A helix-turn-helix protein from Eubacteriales, a member of a fold best known for binding DNA, is the target here. The site on it poses a mixed chemical problem. Greasy side chains form a patch that wants to be covered, lysines beside it carry positive charge, and stretches of exposed backbone still have hydrogen bonds to offer. A binder has to satisfy all three at once with a small surface. The binder is a 73-residue minibinder built from three helices. Every structure and every effect on binding described below is a model's reasonable guess, not a laboratory measurement.

Target sequence: MIADEMKVDKLQTGKKIQSLMEKNGDSVQGLSQRIGLSKSAIRNYINGNNPPSLQNLGVIANIYNVSIADIVVYRREK

Starting binder sequence: MSLEEFKVKVDEAQARFEFLVKNGASREDFEQLYKDIFDVFGNAPTNDEYSDLTSAVLLLVVKTEKAIAEFDQ

Co-folded model of the target and the binder:
């Protein structure tokens, strides 16, 4: 059976968050101030080290007027 | 919450999603599921130990968003 498993690609999701920040003119400092998270936390999202919590993904999606589906990137896992 | 508790809650939410799909549920039912997922999992752990469960939750959120969006077509 070839059932596809989808896993969150933390690196590509982080790059998507970075792309959204760039499109909206936000630096790491700027997003930090807008959502009340440390710059370190935001850098970790961008670098793919730690995914944001679901709550923080919701906040980011709302700020940039996108859906969570627009932020989270999946990869197929063999 | 514990890893076991997290898994049980994920399984329950996934089953609820599948039940809603199977029974042709309303937009409002999917919207309520969406809100309940945020209530249960919004601040759940995201470290590597929980990575598979976090992925499952995020996939469920995406599926639920898409189900809601289909009512606008």
């Amino acid at each position: 059976m070839i059932a596809d498993e989808m896993k969150v690609d933390k690196l590509q999701t982080g790059k998507k968050i970075q792309s959204l920040m760039e499109k909206n003119g936000d630096s790491v400092q700027g997003l930090s101030q807008r959502i009340g998270l440390s710059k370190s936390a935001i850098r970790n999202y961008i670098n793919g080290n730690n995914p944001p919590s679901l709550q923080n993904l919701g906040v980011i999606a709302n700020i940039y007027n996108v859906s969570i589906a627009d932020i989270v990137v999946y990869r197929r896992e063999k | 919450m514990s890893l076991e508790e997290f898994k049980v809650k994920v399984d329950e939410a996934q089953a609820r999603f599948e039940f809603l799909v199977k029974n042709g549920a309303s937009r409002e039912d999917f919207e309520q599921l969406y809100k309940d997922i945020f209530d249960v999992f919004g601040n759940a752990p995201t470290n590597d130990e929980y990575s598979d469960l976090t992925s499952a939750v995020l996939l469920l959120v995406v599926k639920t968003e898409k189900a809601i969006a289909e009512f606008d077509q």

In the starting model, the binder's third helix does much of the work. Its Leu58 sits against the target's Val8, Leu57 and Val72, while Asp52 forms a salt bridge with target Lys7. From the second helix, Phe38 covers target Leu54, Gly58 and Ile68, and the backbone of Gly42 pairs with the backbones of target Leu54 and Gln55. In the loop between these helices, Asp48 forms a salt bridge with target Lys10. This design is the first running best.

The first candidate combines p.Ile37Val + p.Asp52Trp + p.Leu59Met + p.Val62Trp. Predicted binding is weaker, so the starting design stays the running best. Asp52 gives up its salt bridge with target Lys7, and Trp52 instead lies against Lys7 and Glu77. Met59 still touches target Tyr74 but loses its backbone hydrogen bond there. Val37 and Trp62 keep the old contacts. Losing a negative charge beside a lysine is a plausible part of the cost, though four swaps came together.

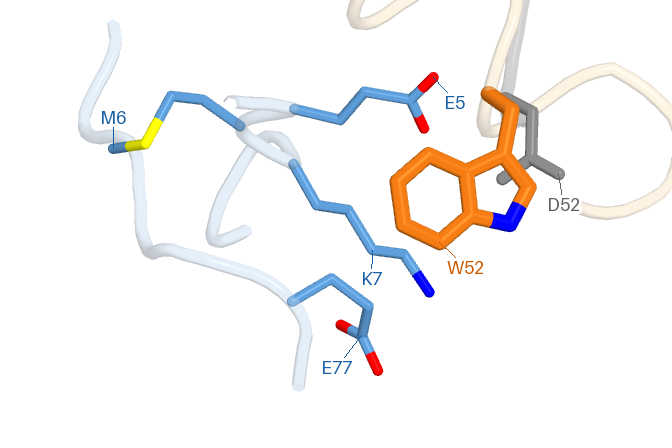
Close-up of p.Asp52Trp, with the old side chain gray, the new one orange, and the target's Glu5, Met6, Lys7 and Glu77 blue. In every panel, a dashed line is a polar contact in that particular model; a bond that most other predictions lack is treated as absent in the text.

Next comes p.Asn43Thr, a single swap at the start of the loop after the second helix. Predicted binding is about the same, and the swap is not carried forward. Asn43 makes only slight contact with target Ser53 and Gln55, and Thr43 keeps just the touch on Gln55. With so little at stake, a small change probably matters little.

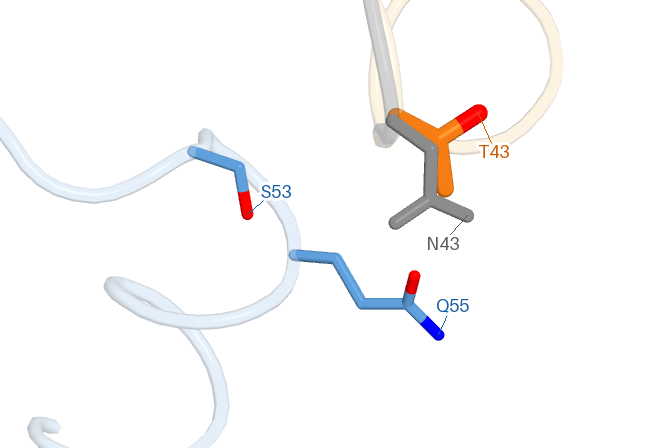
Close-up of p.Asn43Thr beside the target's Ser53 and Gln55.

The following candidate is p.Leu58Phe, in the middle of the third helix. Predicted binding is far stronger, and this becomes the running best. Leu58 already touches target Val8, Leu57 and Val72; Phe58 keeps all three and adds Pro51 and Leu54. The backbone hydrogen bond to target Tyr74 survives. The likely reason is size: a larger, still greasy side chain covers more of a greasy pocket.

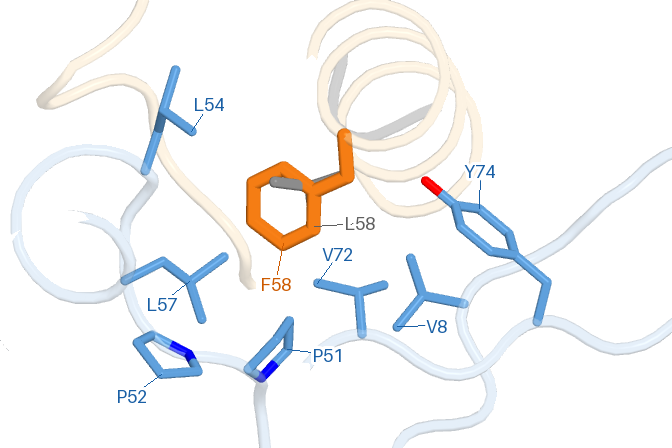
Close-up of p.Leu58Phe among the target's Val8, Pro51, Pro52, Leu54, Leu57, Val72 and Tyr74.

At the same position, p.Phe58Tyr adds a single hydroxyl group to the ring. Predicted binding is weaker, and Phe58 stays. Tyr58 gains side-chain hydrogen bonds to the backbones of target Pro52 and Leu54, but no longer packs against Pro51 or Val72. The new hydrogen bonds apparently don't repay the cost of placing a polar group in this greasy setting.

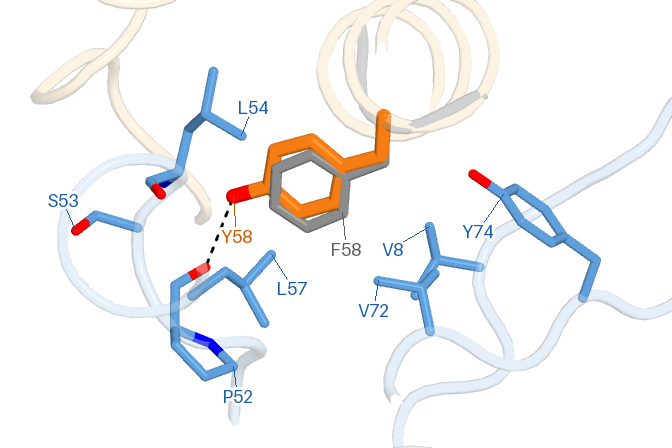
Close-up of p.Phe58Tyr with the target's Val8, Pro52, Ser53, Leu54, Leu57, Val72 and Tyr74.

Then p.Val10Leu changes the first helix. Predicted binding is unchanged or nearly so, and the running best stands. Neither Val10 nor Leu10 has a steady contact with the target, which fits the flat result.

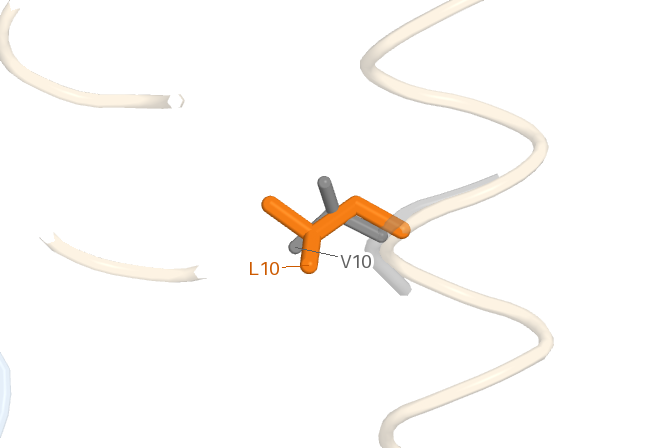
Close-up of p.Val10Leu, with no target residue close enough to be drawn.

Another candidate joins p.Phe41Val + p.Asp52Glu + p.Phe58Leu + p.Leu59Asn. Predicted binding is far weaker, and none of the four is kept. The model settles on no reliable placement for the new side chains, so their contacts can't be compared. What is given up is clear: Phe58's broad greasy contact, Asp52's salt bridge with target Lys7, and Leu59's hold on target Tyr74. A smaller residue at 58 and a polar one at 59 may both hurt, but their shares can't be separated.

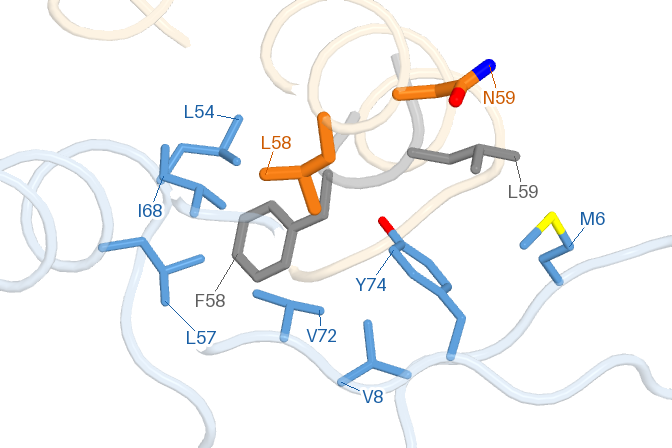
Close-up of p.Phe58Leu + p.Leu59Asn near the target's Met6, Val8, Leu54, Leu57, Ile68, Val72 and Tyr74.

With p.Arg27Lys, one positive side chain replaces another in the second helix. Predicted binding holds level, and the swap is left out. Arg27 has no steady contact with the target, and neither does Lys27, so there is little for the swap to alter.

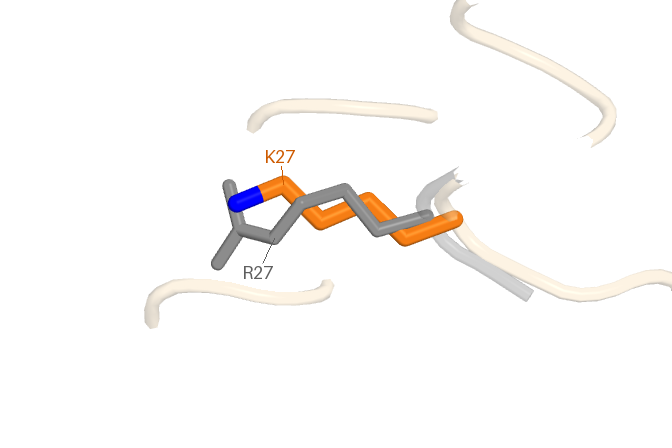
Close-up of p.Arg27Lys, where no target residue lies close enough to be drawn.

The next group is p.Ile37Trp + p.Asn43His + p.Phe58Met + p.Val62Met. Predicted binding is far weaker, and the running best is unchanged. His43 gains packing on target Gln55, and Met62 trades Ile68 for Tyr74 while keeping Ala69. Met58, however, loses Phe58's contacts with target Pro51 and Val72. A flexible chain in place of a flat ring may fill the pocket less well, though the other swaps could contribute.

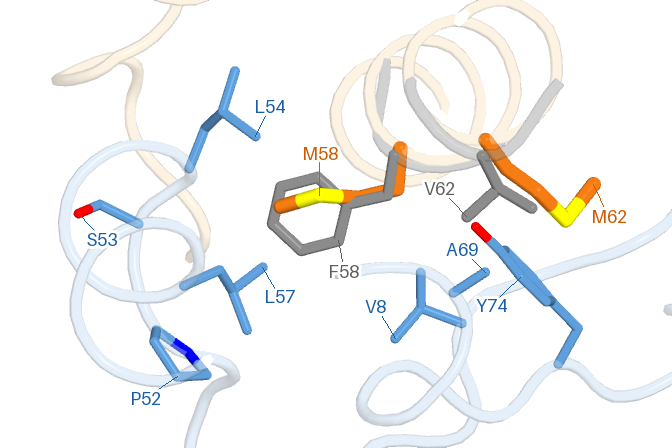
Close-up of p.Phe58Met + p.Val62Met by the target's Val8, Pro52, Ser53, Leu54, Leu57, Ala69 and Tyr74.

Now the set is p.Phe38Leu + p.Thr46Lys + p.Phe58Glu + p.Leu59Met. Predicted binding is far weaker again, and all four are dropped. No trustworthy pose emerges for the new side chains. Before the change, Phe38 and Phe58 cover greasy target residues and Thr46 holds the backbone of target Pro51. A negative charge at 58, facing a greasy pocket, is a likely contributor.

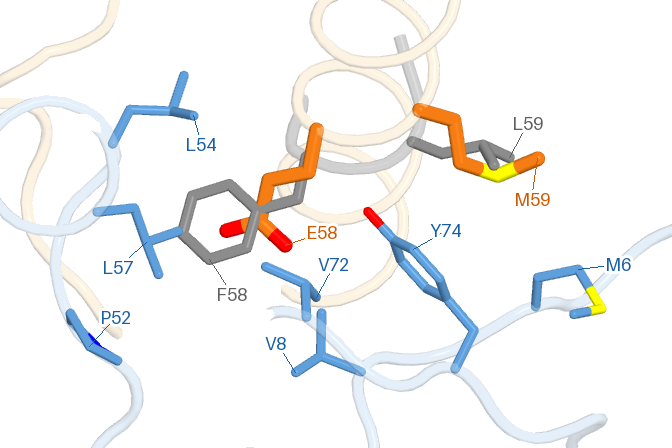
Close-up of p.Phe58Glu + p.Leu59Met near the target's Met6, Val8, Pro52, Leu54, Leu57, Val72 and Tyr74.

Late in the third helix, p.Lys66His is tried alone. Predicted binding stays about where it was, and Lys66 is retained for now. Lys66 has no steady contact with the target; His66 lightly touches Ala69, while neighboring Val62 loses its packing on target Ile68. Both shifts are small, in keeping with the outcome.

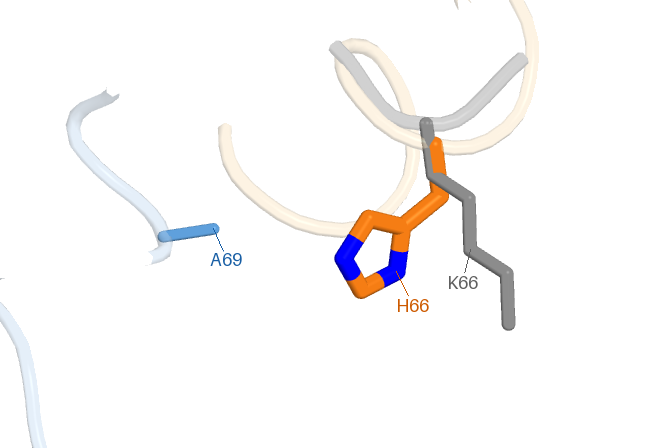
Close-up of p.Lys66His beside the target's Ala69.

Four interface positions change in p.Phe38Tyr + p.Phe58Trp + p.Leu59Ser + p.Glu65Tyr. Predicted binding is far weaker, and the running best survives. Trp58 reaches target Pro52 but loses Leu54 and the backbone hydrogen bond to Tyr74. Ser59 scarcely meets Tyr74, Tyr38 loses Gly58 and Ile68, and Tyr65 gives up Glu65's side-chain hydrogen bonds to the backbones of target Ile68 and Ala69. Trp may simply be too large for position 58, but the losses are spread widely.

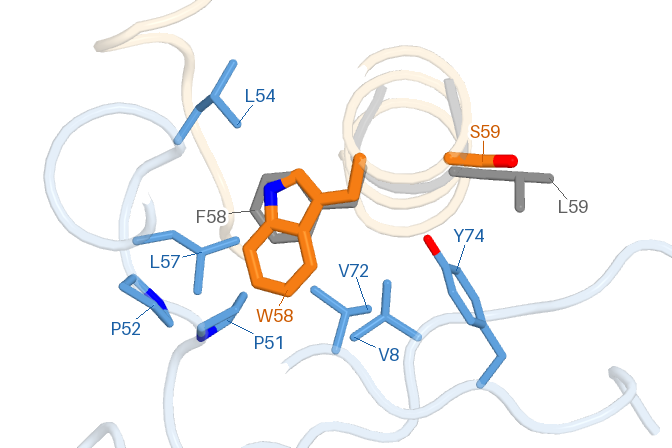
Close-up of p.Phe58Trp + p.Leu59Ser with the target's Val8, Pro51, Pro52, Leu54, Leu57, Val72 and Tyr74.

The candidate after that is p.Phe6Leu + p.Val10Leu + p.Lys66His + p.Glu70Ala. Predicted binding is stronger, and all four swaps are carried forward into a new running best. Residues 6, 10 and 70 have no steady target contact before or after, and His66 only grazes Ala69. Phe38 gains packing on target Gln55. These contacts don't really explain the gain. Val10Leu and Lys66His each made no clear difference alone, so the benefit may lie with Phe6Leu, Glu70Ala or the combination.

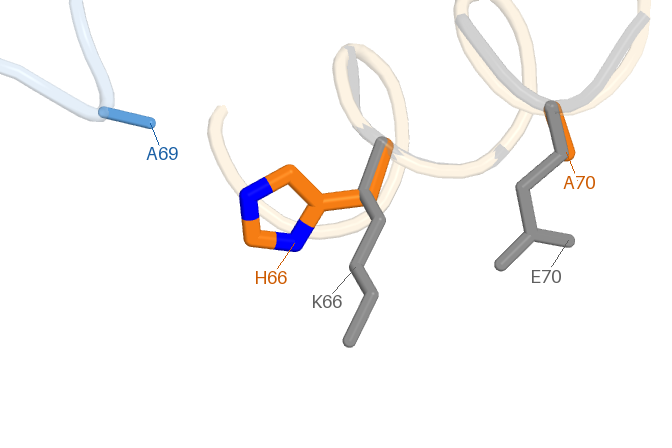
Close-up of p.Lys66His + p.Glu70Ala, with the target's Ala69.

On that background comes p.Ile37Glu + p.Gly42Asn + p.Ser55Thr + p.Phe58Tyr. Predicted binding is far weaker, and none is adopted. Tyr58 keeps Phe58's greasy contacts and gains a side-chain hydrogen bond to the backbone of target Pro52, but its backbone bond to Tyr74 is gone. Asn42 loses the backbone pairing with Leu54, Thr55 loses the side-chain bond to Val8's backbone, and Phe38 lets go of Leu54, Gln55 and Gly58. The damage probably comes from several places.

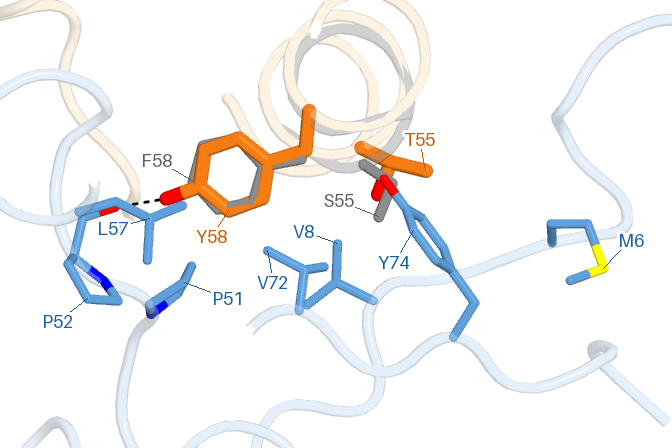
Close-up of p.Phe58Tyr + p.Ser55Thr near the target's Met6, Val8, Pro51, Pro52, Leu57, Val72 and Tyr74.

Next in line is p.Tyr34Phe + p.Phe58Leu + p.Val61Glu + p.Glu65Ser. Predicted binding is far weaker, leaving the running best in place. Leu58 loses target Pro51, Glu61 loses Ile68, and Ser65 makes no steady contact where Glu65 had bonded to the backbones of Ile68 and Ala69. Phe34 still only brushes Ile68. A charge at 61, in greasy surroundings, and a side chain too short at 65 are both plausible causes.

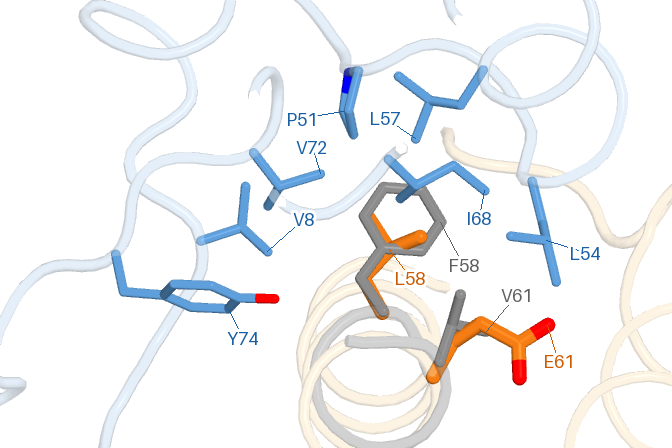
Close-up of p.Phe58Leu + p.Val61Glu by the target's Val8, Pro51, Leu54, Leu57, Ile68, Val72 and Tyr74.

A further candidate brings p.Tyr34Gln + p.Phe41Asp + p.Gly42Arg + p.Phe58Tyr. Predicted binding is far weaker, and the swaps are set aside. Tyr58 retains all of Phe58's contacts and adds Pro52, while Asp41 gains a side-chain hydrogen bond to the backbone of target Leu54. Against that, Arg42 loses both backbone bonds, to Leu54 and Gln55, and Phe38 loses Gly58 and Ile68. A bulky side chain in place of glycine may push the second helix out of position.

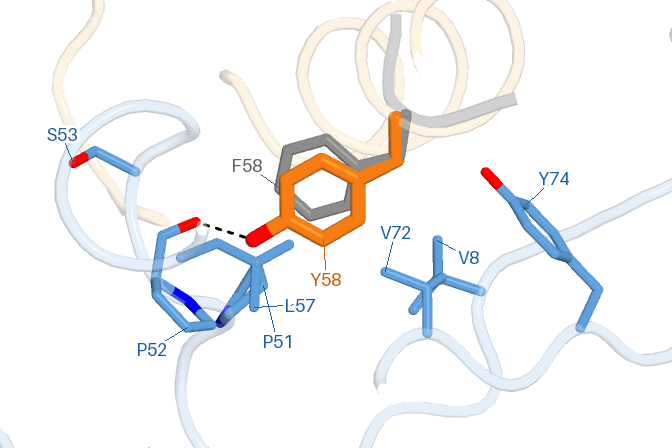
Close-up of p.Phe58Tyr with the target's Val8, Pro51, Pro52, Ser53, Leu57, Val72 and Tyr74.

Alone in the third helix, p.Val57Ile adds a little greasy bulk. Predicted binding is about equal, and Val57 remains. Both residues just graze target Leu54, so the extra size seems to find nothing new to cover.

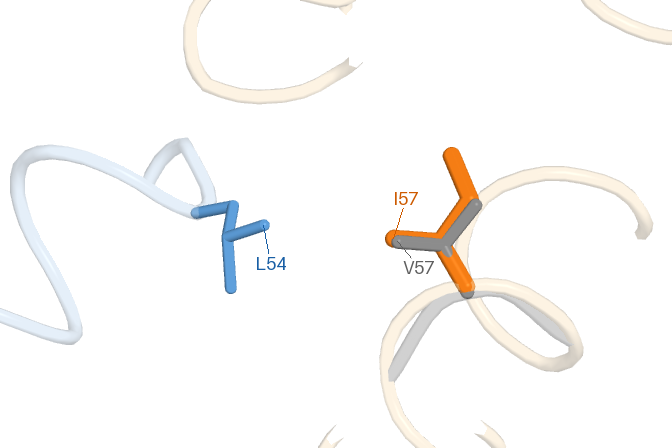
Close-up of p.Val57Ile beside the target's Leu54.

The group p.Gly42Asp + p.Asp52Val + p.Phe58Leu + p.Glu65Gln follows. Predicted binding is far weaker, and nothing is carried forward. Val52 has no steady contact in place of the salt bridge with target Lys7. Leu58 loses Pro51, Leu54 and Val72, Asp42 keeps its backbone bond to Gln55 but not Leu54, and Gln65 holds only Ala69's backbone. Lost charge at 52 and lost size at 58 both fit the result.

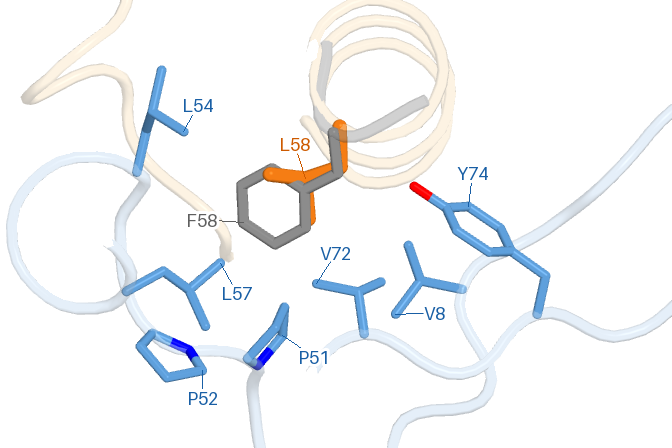
Close-up of p.Phe58Leu near the target's Val8, Pro51, Pro52, Leu54, Leu57, Val72 and Tyr74.

Then p.Tyr34His + p.Phe38Gln + p.Phe41Tyr + p.Thr46His alters the second helix and the loop. Predicted binding is far weaker, and the running best holds. Gln38 gains a side-chain hydrogen bond to the backbone of target Leu54, but loses Gln55, Gly58 and Ile68. His46 adds contacts with Ser53, yet the salt bridge between binder Asp48 and target Lys10 disappears. A polar chain at 38 probably covers the greasy patch poorly.

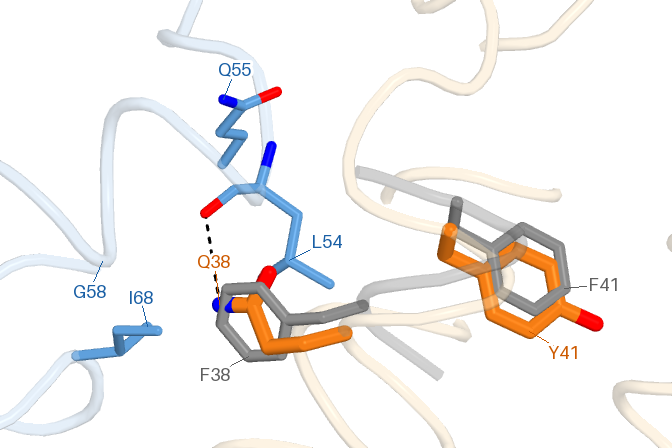
Close-up of p.Phe38Gln + p.Phe41Tyr with the target's Leu54, Gln55, Gly58 and Ile68.

The last candidate is p.Phe38Leu + p.Gly42Ser + p.Asp52Glu + p.Leu59Arg. Predicted binding is far weaker, and the running best is unchanged. Leu38 touches only target Leu54, Ser42 loses its backbone bond to Leu54, and Glu52 no longer meets Lys7 despite keeping the negative charge. Arg59 retains the old contacts with Tyr74. Less bulk at 38 is one likely cost among several.

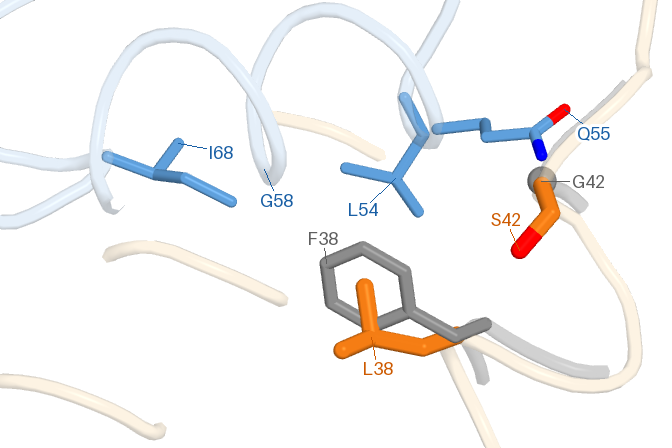
Close-up of p.Gly42Ser + p.Phe38Leu near the target's Leu54, Gln55, Gly58 and Ile68.

The overall best is therefore the starting design with p.Phe6Leu + p.Val10Leu + p.Leu58Phe + p.Lys66His + p.Glu70Ala. Its predicted binding is far stronger than the start's.

Final binder sequence: MSLEELKVKLDEAQARFEFLVKNGASREDFEQLYKDIFDVFGNAPTNDEYSDLTSAVFLLVVKTEHAIAAFDQ

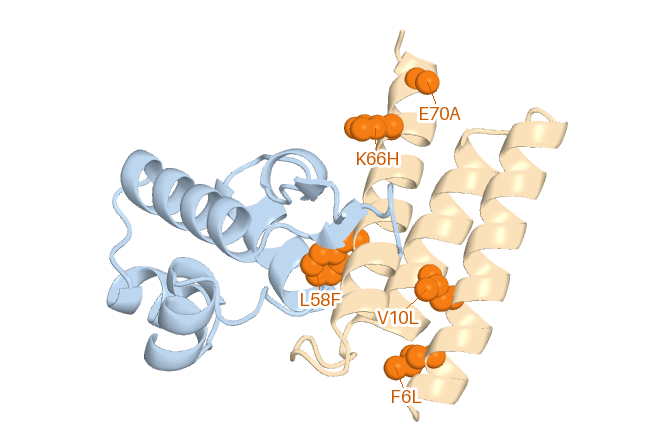
The whole final complex, with the target pale blue, the binder pale orange, and the side chains that differ from the start shown as orange spheres.

What does this target want from a binder? The clearest lesson is at position 58, where the predictions favor Phe: large, aromatic and free of polar groups. Leu is smaller and Tyr carries a hydroxyl, and each compares poorly in a single-swap test. Met, Trp and Glu appear only in weaker combinations, so the case against them is less direct.

Elsewhere the evidence comes from grouped swaps and stays tentative. The predictions favor keeping Phe38 over the greasy patch formed by target Leu54, Gly58 and Ile68, and Gly42 where the two backbones pair. They also favor Asp52 facing Lys7, where even Glu loses the contact, and Glu65 reaching the backbones of Ile68 and Ala69. Leu59 beside Tyr74 and greasy Val61 are sensible to preserve too. Asp48, opposite Lys10, was never swapped, so its value is inferred from its contact alone.

Above all, avoid polar or charged groups in the greasy pocket, and be wary of trading a broad greasy contact for a new hydrogen bond. Positions with little or no target contact, such as 10, 27, 43, 57 and 66, tolerate the single swaps tried. Even so, the gain from the group at 6, 10, 66 and 70 shows that changes away from the main contacts can matter to the prediction, for reasons the contacts leave open.